Changing a nanobody's interface with acyl carrier protein

The target, acyl carrier protein (ACP) from Mycoplasmatota: MKIQDTIIKKLENLSKKKVDINSKLEDLNIDSLDLADLIIDAEKEFNISIPDEELNKIKSVKEIVILIEKLKS

The starting binder, a nanobody: QVQLQESGGGVVGPGGSLRLACAFSGRTDGLRTMAWFRQTPGEERDFVAAIHLRRPVTSYGDFVEGRFTITRDNAKNTVNLQMNFLKPEDTADYYCAATLPGHREEQYLYWGQGTQVTVSS

Predicted structure:
């Protein structure tokens, strides 16, 4: 499953809202605890490690996907 | 199974401080988030604070207004709530709760039995 599709699916399950690549986390009612859980699941699924300082910068779905893609390369 | 045990409740004057502790034991390796909730009789539970067990992330209810601090000690499997500048409206039963992924009240699978905090003049 592509990274983007996986992340969008996880966020739709979490937020109970439609999600696309341009969605902002604040519009989805995704708080820092939700993001922490999503990131742990993504680290396991994609076999990556996401630094805590990068988490504070994430504000949109696109930024999550870009970060994961960068860490997998 | 996970067991939660609260301690540290009691009676204190306005402006006073209390420190609550929650010890968790059993099959704890899957736990993601621990939280404190409080409840007065006849009312619904209020969210007080939550802490992620694996990332440096916390959250507080709006009424906390910087007066409470949640911390964790993963080596001792404990979560603590330092409560300062206590007000009479903080009087409630305080419950520790734990869950796997998720942190909304309905997602907490394990609950302690509660510890009473009374703030009176």
């Amino acid at each position: 499953m592509k990274i983007q599709d996986t992340i969008i699916k996880k966020l739709e399950n979490l937020s109970k809202k439609k999600v696309d690549i341009n969605s902002k986390l604040e519009d989805l009612n995704i708080d820092s605890l939700d993001l922490a859980d999503l990131i742990i699941d993504a680290e396991k699924e994609f076999n990556i490690s996401i630094p805590d300082e990068e988490l504070n910068k994430i504000k949109s779905v696109k930024e999550i996907v870009i970060l994961i893609e960068k860490l997998k390369s | 199974q996970v067991q939660l045990q609260e301690s540290g409740g009691g009676v204190v004057g306005p402006g006073g401080s209390l420190r609550l502790a929650c010890a968790f034991s059993g099959r704890t390796d899957g736990l993601r988030t621990m939280a404190w909730f409080r409840q007065t009789p006849g009312e619904e539970r209020d969210f007080v604070a939550a802490i992620h067990l694996r990332r440096p992330v916390t959250s507080y209810g709006d009424f906390v207004e910087g007066r409470f601090t949640i911390t964790r000690d993963n080596a001792k499997n404990t979560v603590n709530l330092q409560m300062n500048f206590l007000k009479p409206e903080d009087t409630a039963d305080y419950y520790c709760a734990a869950t796997l992924p998720g942190h909304r009240e309905e997602q907490y699978l394990y609950w302690g039995q509660g510890t009473q905090v009374t703030v009176s003049s």

The site on ACP was largely helical, with the acidic D31, D34, D37, D41, E43 and D52 lying around the nonpolar L33, A36, I39, I40 and L55. The nanobody met it with R32 from CDR1, a stretch of CDR2 from H52 to S59, and G102, H103 and R104 from CDR3. Numbering runs sequentially along each chain and follows no antibody scheme.

All structures and binding effects here were model predictions, and experiments might show something different. Each candidate was made from, and compared with, the best design so far, called the template.

The first candidate combined T33→Y + P101→K. The binder's T33, in CDR1, and P101, in CDR3, had each only grazed the target's D37. Predicted binding strength was far lower than for the starting design, which remained the template. No reliable bound arrangement emerged. The larger side chains may have crowded the area around D37, but neither could be blamed individually.

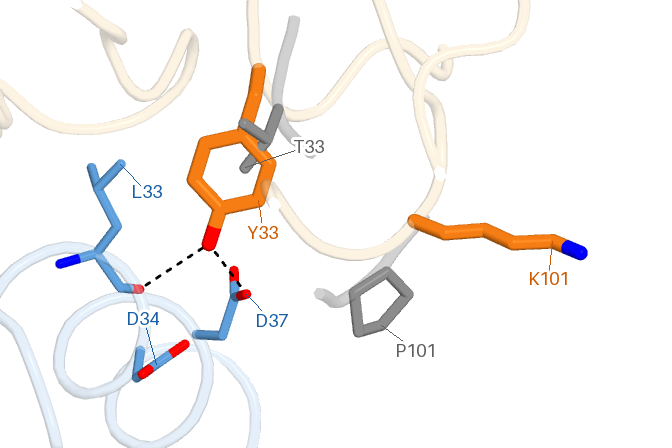
T33→Y + P101→K near the target's L33, D34 and D37, with old side chains in gray, new ones in orange and target residues in blue. These views use one predicted model apiece and draw its polar contacts as dashes; the text goes by what most predictions agree on, which may be fewer bonds.

Next came T99→S + P101→S, both in CDR3. T99 had no lasting contact with ACP, and P101 lay at the edge of the target's D37. The prediction called binding improved, and this candidate became the template. The serines made much the same contacts as the residues they replaced, so the interface did not explain the gain or reveal which change supplied it.

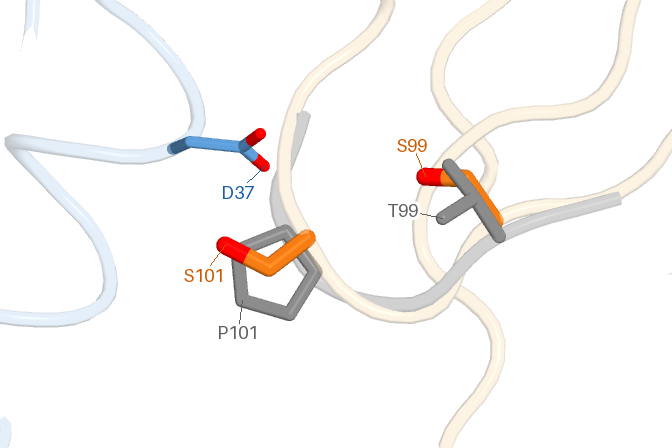
T99→S + P101→S shown with the target's D37.

R104→P replaced a CDR3 arginine that formed a salt bridge with the target's D34 and a hydrogen bond to the backbone of its N29. The variant was predicted to lose much of its affinity, and the model could not place it with confidence. Proline offers neither a charge nor a hydrogen bond donor, and it restricts the backbone, so lost pairing and an altered loop were both plausible causes.

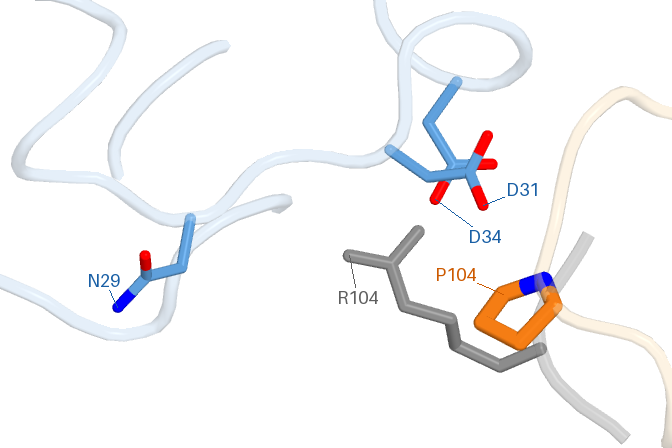
R104→P beside the target's N29, D31 and D34.

R55→F changed a well-connected CDR2 residue. The arginine had rested on the target's A36 and L55, paired with E43 and D52, and hydrogen-bonded to the backbone of I50. With phenylalanine swapped in, the nanobody ended up a stronger predicted binder, and the change was kept.

The ring lay against the target's A36, I39, I40, D52 and L55, while the binder's neighboring R54 left I40 and took over the bonds to E43, D52 and I50. The binder's H52 lost its hydrogen bond to D37, and P56 lost contact with the target. The gain probably came from a division of labor, with phenylalanine covering the nonpolar patch and R54 satisfying the acids beside it.

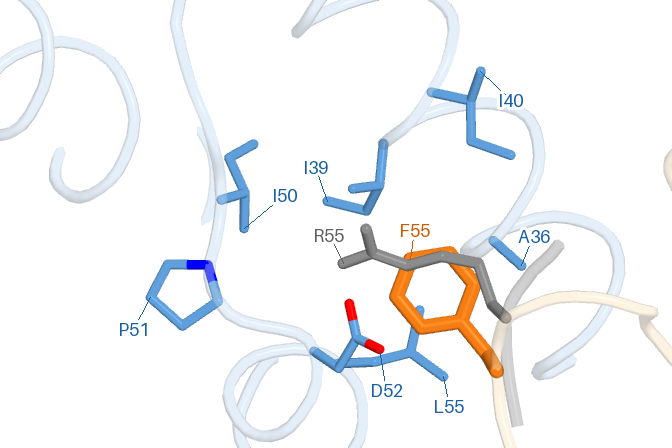
R55→F among the target's A36, I39, I40, D52 and L55.

F55→W enlarged the ring sitting on the target's A36, I39, I40, D52 and L55. Computed binding strength fell far below the template's. Tryptophan kept those contacts, reached E43 and hydrogen-bonded to D52, but the binder's R54 lost its salt bridge to that aspartate. The bigger ring may have interfered with its neighbor, at a cost that the added contacts did not repay.

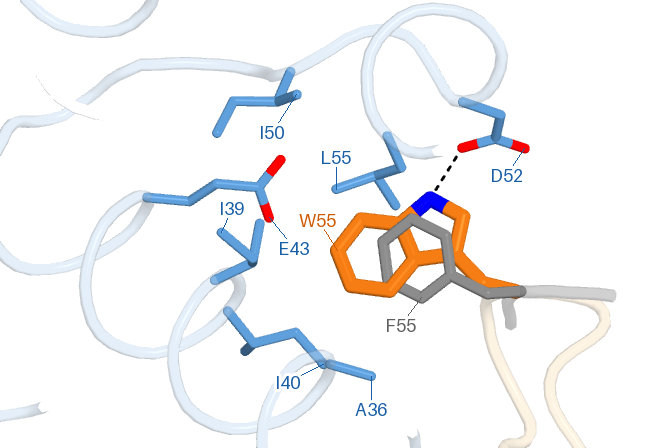
F55→W with the target's A36, I39, I40, E43, D52 and L55.

H52→N shortened a CDR2 side chain that leaned on the target's L33 and A36. The modelled verdict was improved binding, making this the new template. Asparagine touched only A36, but elsewhere the binder's R54 regained I40, P56 returned to the target's D52, and S59 met L33. A smaller residue here may have let the rest of the loop settle against ACP.

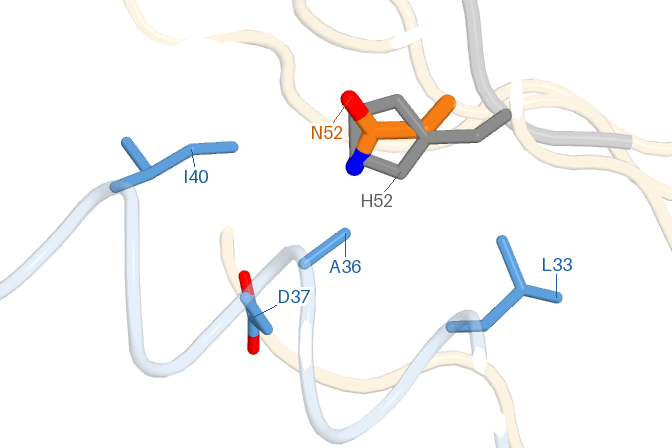
H52→N near the target's L33, A36, D37 and I40.

S101→A removed a CDR3 hydroxyl that, in the current template, hydrogen-bonded to the target's D37. The variant was expected to keep about the same affinity, and the template stayed as it was. Alanine only brushed D37. The hydrogen bond was apparently worth little, as often happens when water can serve as an alternative partner.

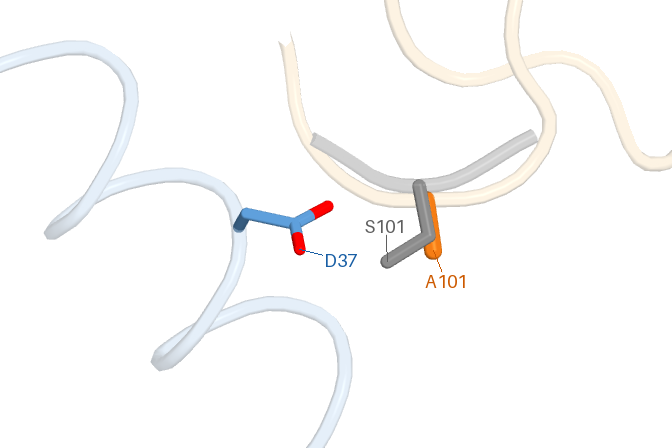
S101→A beside the target's D37.

F55→H put a smaller, polar ring where phenylalanine covered the target's A36, I39, I40, D52 and L55. The swap gave a much weaker predicted binder. Histidine held on to I40 and L55 and hydrogen-bonded to E43 and D52, while the binder's R54 lost its bonds to I50 and D52. It seemed both to cover the nonpolar patch less well and to compete for the arginine's partners.

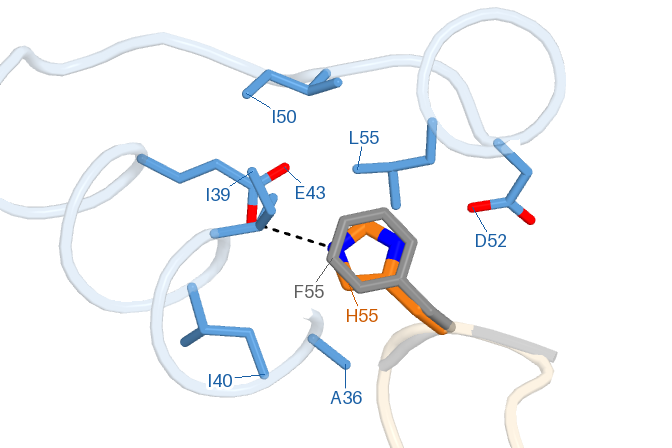
F55→H with the target's A36, I39, I40, E43 and D52.

R54→K + H103→K introduced lysines into CDR2 and CDR3. R54 had rested on the target's I40, paired with E43 and D52, and bonded to the I50 backbone. H103 had touched L33 and hydrogen-bonded to D31 and D34. Binding looked far weaker in the prediction than for the template. K54 retained only I40 and E43. K103 formed salt bridges with D31 and D34, but the binder's R104 lost its own bridge to D34. Either loop could have contributed to the drop.

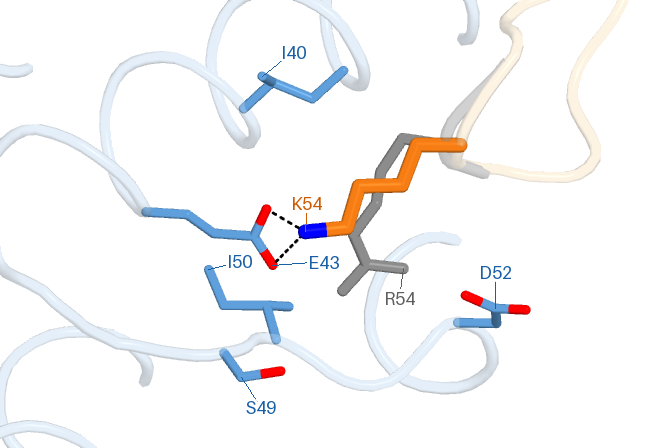
The R54→K change with the target's I40, E43, S49, I50 and D52.

N52→H + R54→K restored the original histidine in place of an asparagine touching the target's A36, and again replaced the arginine that spanned I40, E43, I50 and D52. The computed call was greatly weakened binding. The binder's H52 contacted L33, A36 and I40 and hydrogen-bonded to D37, whereas K54 kept only I40. The lost salt bridges probably mattered, and histidine had already fared worse than asparagine at this position.

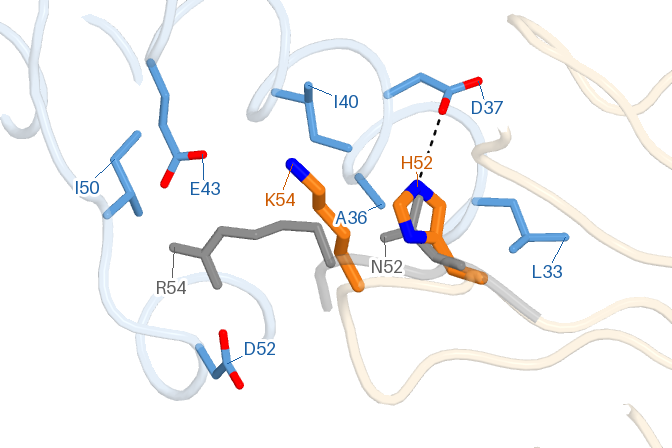
N52→H + R54→K near the target's L33, A36, D37, I40, E43 and D52.

P56→L exchanged a CDR2 proline that rested against the target's D52. The variant was predicted to lose affinity. Leucine found no stable contact, and the binder's R54, F55 and G102 let go of the target's I40, I39 and D37, respectively. Such scattered losses suggested that proline's rigidity helped hold the loop in its binding shape.

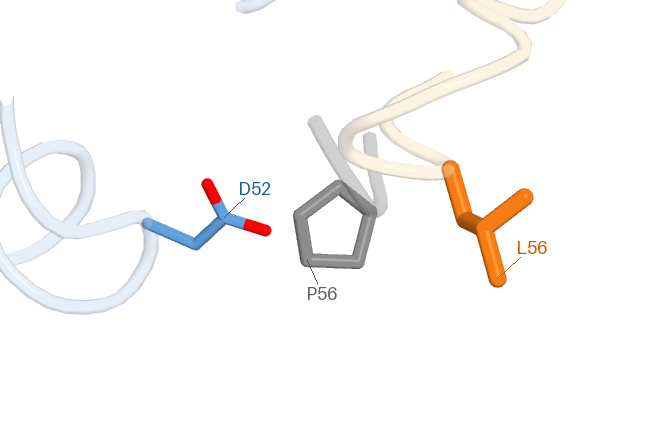
P56→L next to the target's D52.

R54→W offered a large aromatic side chain in place of the arginine's contacts with the target's I40, E43, I50 and D52. With it, the nanobody became a far weaker binder in the model. Tryptophan lay on I40 and the binder's F55 reached E43, but the salt bridges and backbone hydrogen bond were gone. An uncharged ring apparently could not stand in for arginine at this acidic edge.

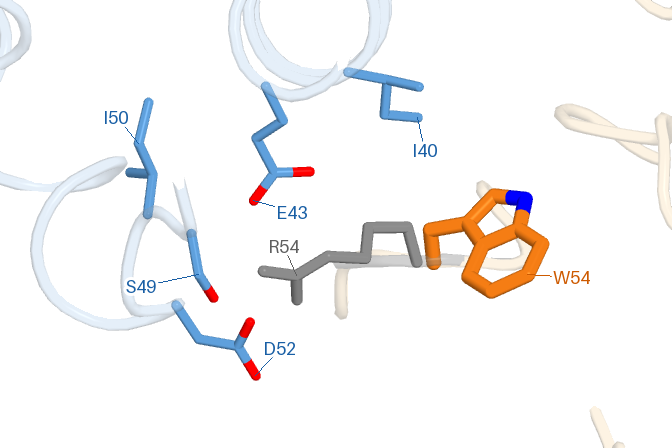
R54→W with the target's I40, E43, I50 and D52.

R54→K was then made alone, keeping a positive charge on the residue that engaged the target's I40, E43, I50 and D52. Predicted binding strength came out lower than the template's. Lysine preserved I40 and the E43 salt bridge but missed D52 and the I50 backbone. Arginine's broad guanidinium group can serve several partners at once, which probably explained why charge alone fell short. The drop was smaller than in either pair containing this change, suggesting that H103→K and N52→H had each added a cost alongside it.

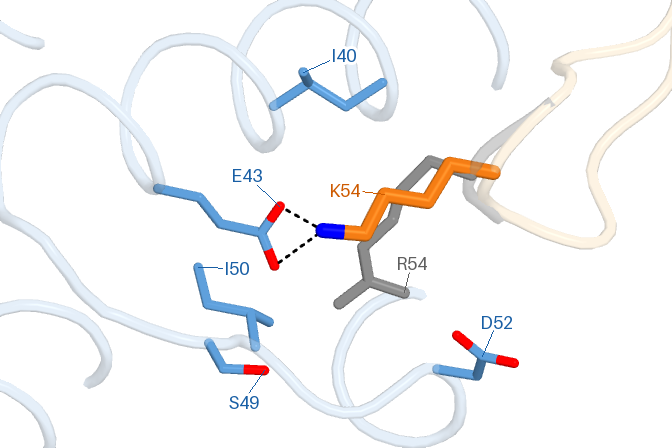
R54→K alone, with the target's I40, E43, I50 and D52.

G102→A added a methyl group to a CDR3 glycine whose backbone hydrogen-bonded to the target's D37. The prediction was for weakened binding. Alanine was left just skimming D37, and the binder's N52 lost contact with A36. Glycine may have permitted a close approach or a backbone shape that alanine could not match.

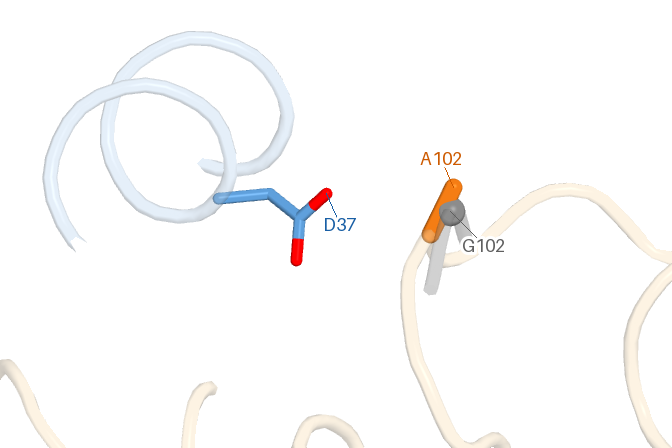
G102→A beside the target's D37.

V57→A trimmed a CDR2 side chain lying against the target's S32 and L33. The variant was expected to lose a great deal of affinity. Alanine still touched both residues, and the backbone of the binder's T58 even gained a hydrogen bond to S32, so the contacts did not account for the size of the loss. Valine's branched side chain may simply have filled the space more completely.

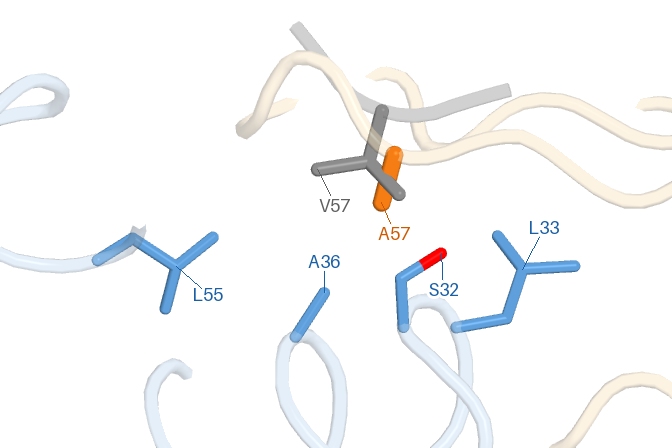
V57→A near the target's S32, L33, A36 and L55.

R54→N + F55→M changed both the arginine bonded to the target's E43, I50 and D52 and the ring covering A36, I39, I40, D52 and L55. Together they produced a much weaker predicted binder. Methionine kept the nonpolar contacts but not D52, and asparagine touched only I40. Losing arginine's polar bonds was a likely contributor, so methionine's own effect remained unknown.

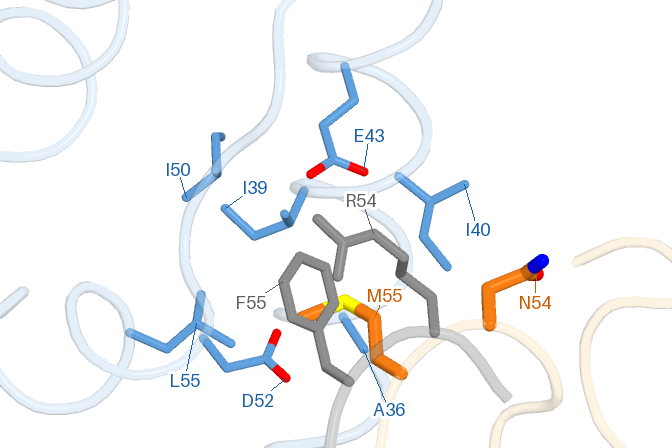
R54→N + F55→M with the target's A36, I39, I40, E43, D52 and L55.

F55→G + S101→N removed the ring from the patch around the target's I39 and I40 and enlarged the serine that hydrogen-bonded to D37. Modelled binding strength was far below the template's, with no dependable placement on ACP. Stripping away the phenylalanine was a plausible cause, although asparagine at binder position 101 might also have interfered.

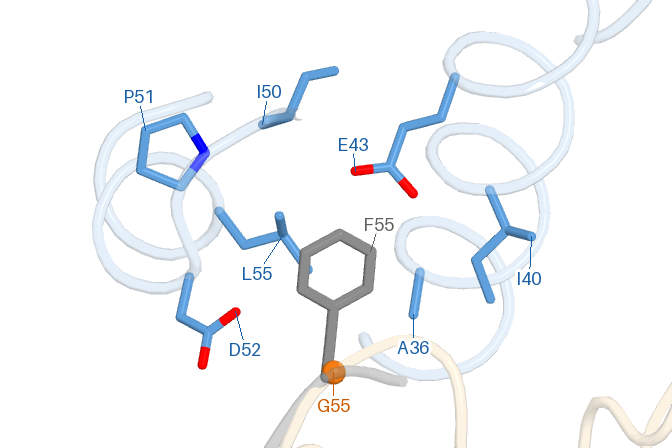
The F55→G change, with the variant laid onto the earlier design's pose, near the target's A36, I40, D52 and L55.

F55→T placed a short, branched residue where phenylalanine met the target's A36, I39, I40, D52 and L55. The computed result was sharply weakened binding. Threonine reached only A36 and L55, and the binder's P56 lost contact with D52, though V57 picked up A36. The side chain was probably too small and polar to cover the two isoleucines.

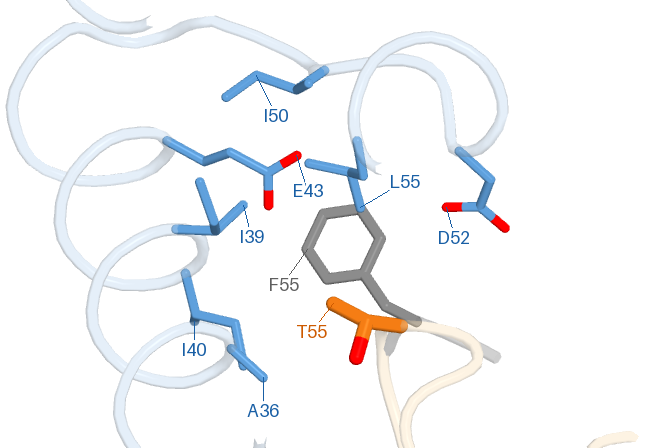
F55→T among the target's A36, I39, I40, D52 and L55.

N52→F put a bulky ring in place of the CDR2 asparagine touching the target's A36. The variant was predicted to lose much of its affinity, and no convincing complex was obtained. Together with asparagine's advantage over histidine, this suggested that the position had little room for a ring.

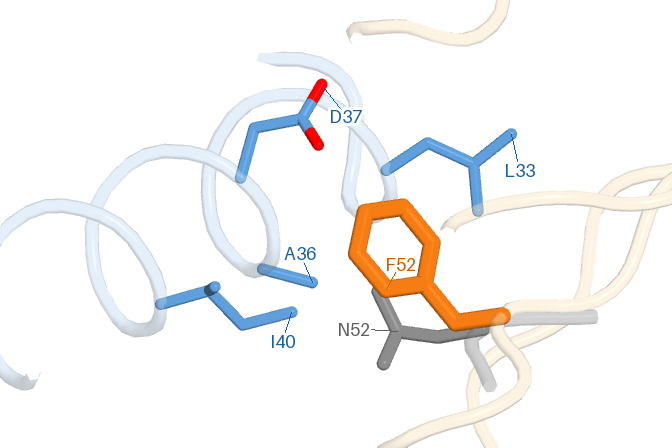
N52→F near the target's L33, A36, D37 and I40.

The best design overall carried H52→N + R55→F + T99→S + P101→S. It was predicted to bind far better than the starting nanobody, with a confidently modelled interface.

Its sequence: QVQLQESGGGVVGPGGSLRLACAFSGRTDGLRTMAWFRQTPGEERDFVAAINLRFPVTSYGDFVEGRFTITRDNAKNTVNLQMNFLKPEDTADYYCAASLSGHREEQYLYWGQGTQVTVSS

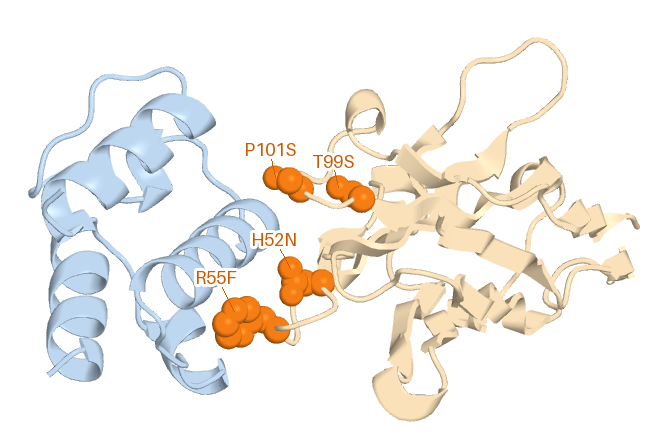
The whole final complex, with the target in pale blue, the binder in pale orange and side chains that differ from the start as orange spheres.

Against this target, the predictions favored a CDR2 that divided nonpolar and charged contacts between neighbors. Phenylalanine at binder position 55 suited the patch formed by the target's A36, I39, I40 and L55, while arginine at binder position 54 tied together E43, D52 and the I50 backbone. Around this pair, the binder did best with a small polar asparagine at 52, a rigid proline at 56, and a valine at 57 against the target's S32 and L33.

In CDR3, the predictions favored glycine at 102 against the target's D37 and retaining H103 and R104 beside D31 and D34, though H103 was never changed alone. Serine and alanine served about equally at binder position 101. The binder's R32 paired with the target's D37 and D41 in both the starting and final designs, but its importance went untested.

The changes to avoid, by these predictions, were rings at binder position 52, lysine or uncharged residues at 54, larger, smaller or more polar substitutes for F55, trimming V57, and loop-altering replacements at 56, 102 and 104. Extra hydrogen bonds or salt bridges were no guarantee of better predicted binding, especially when they came at a neighboring residue's expense.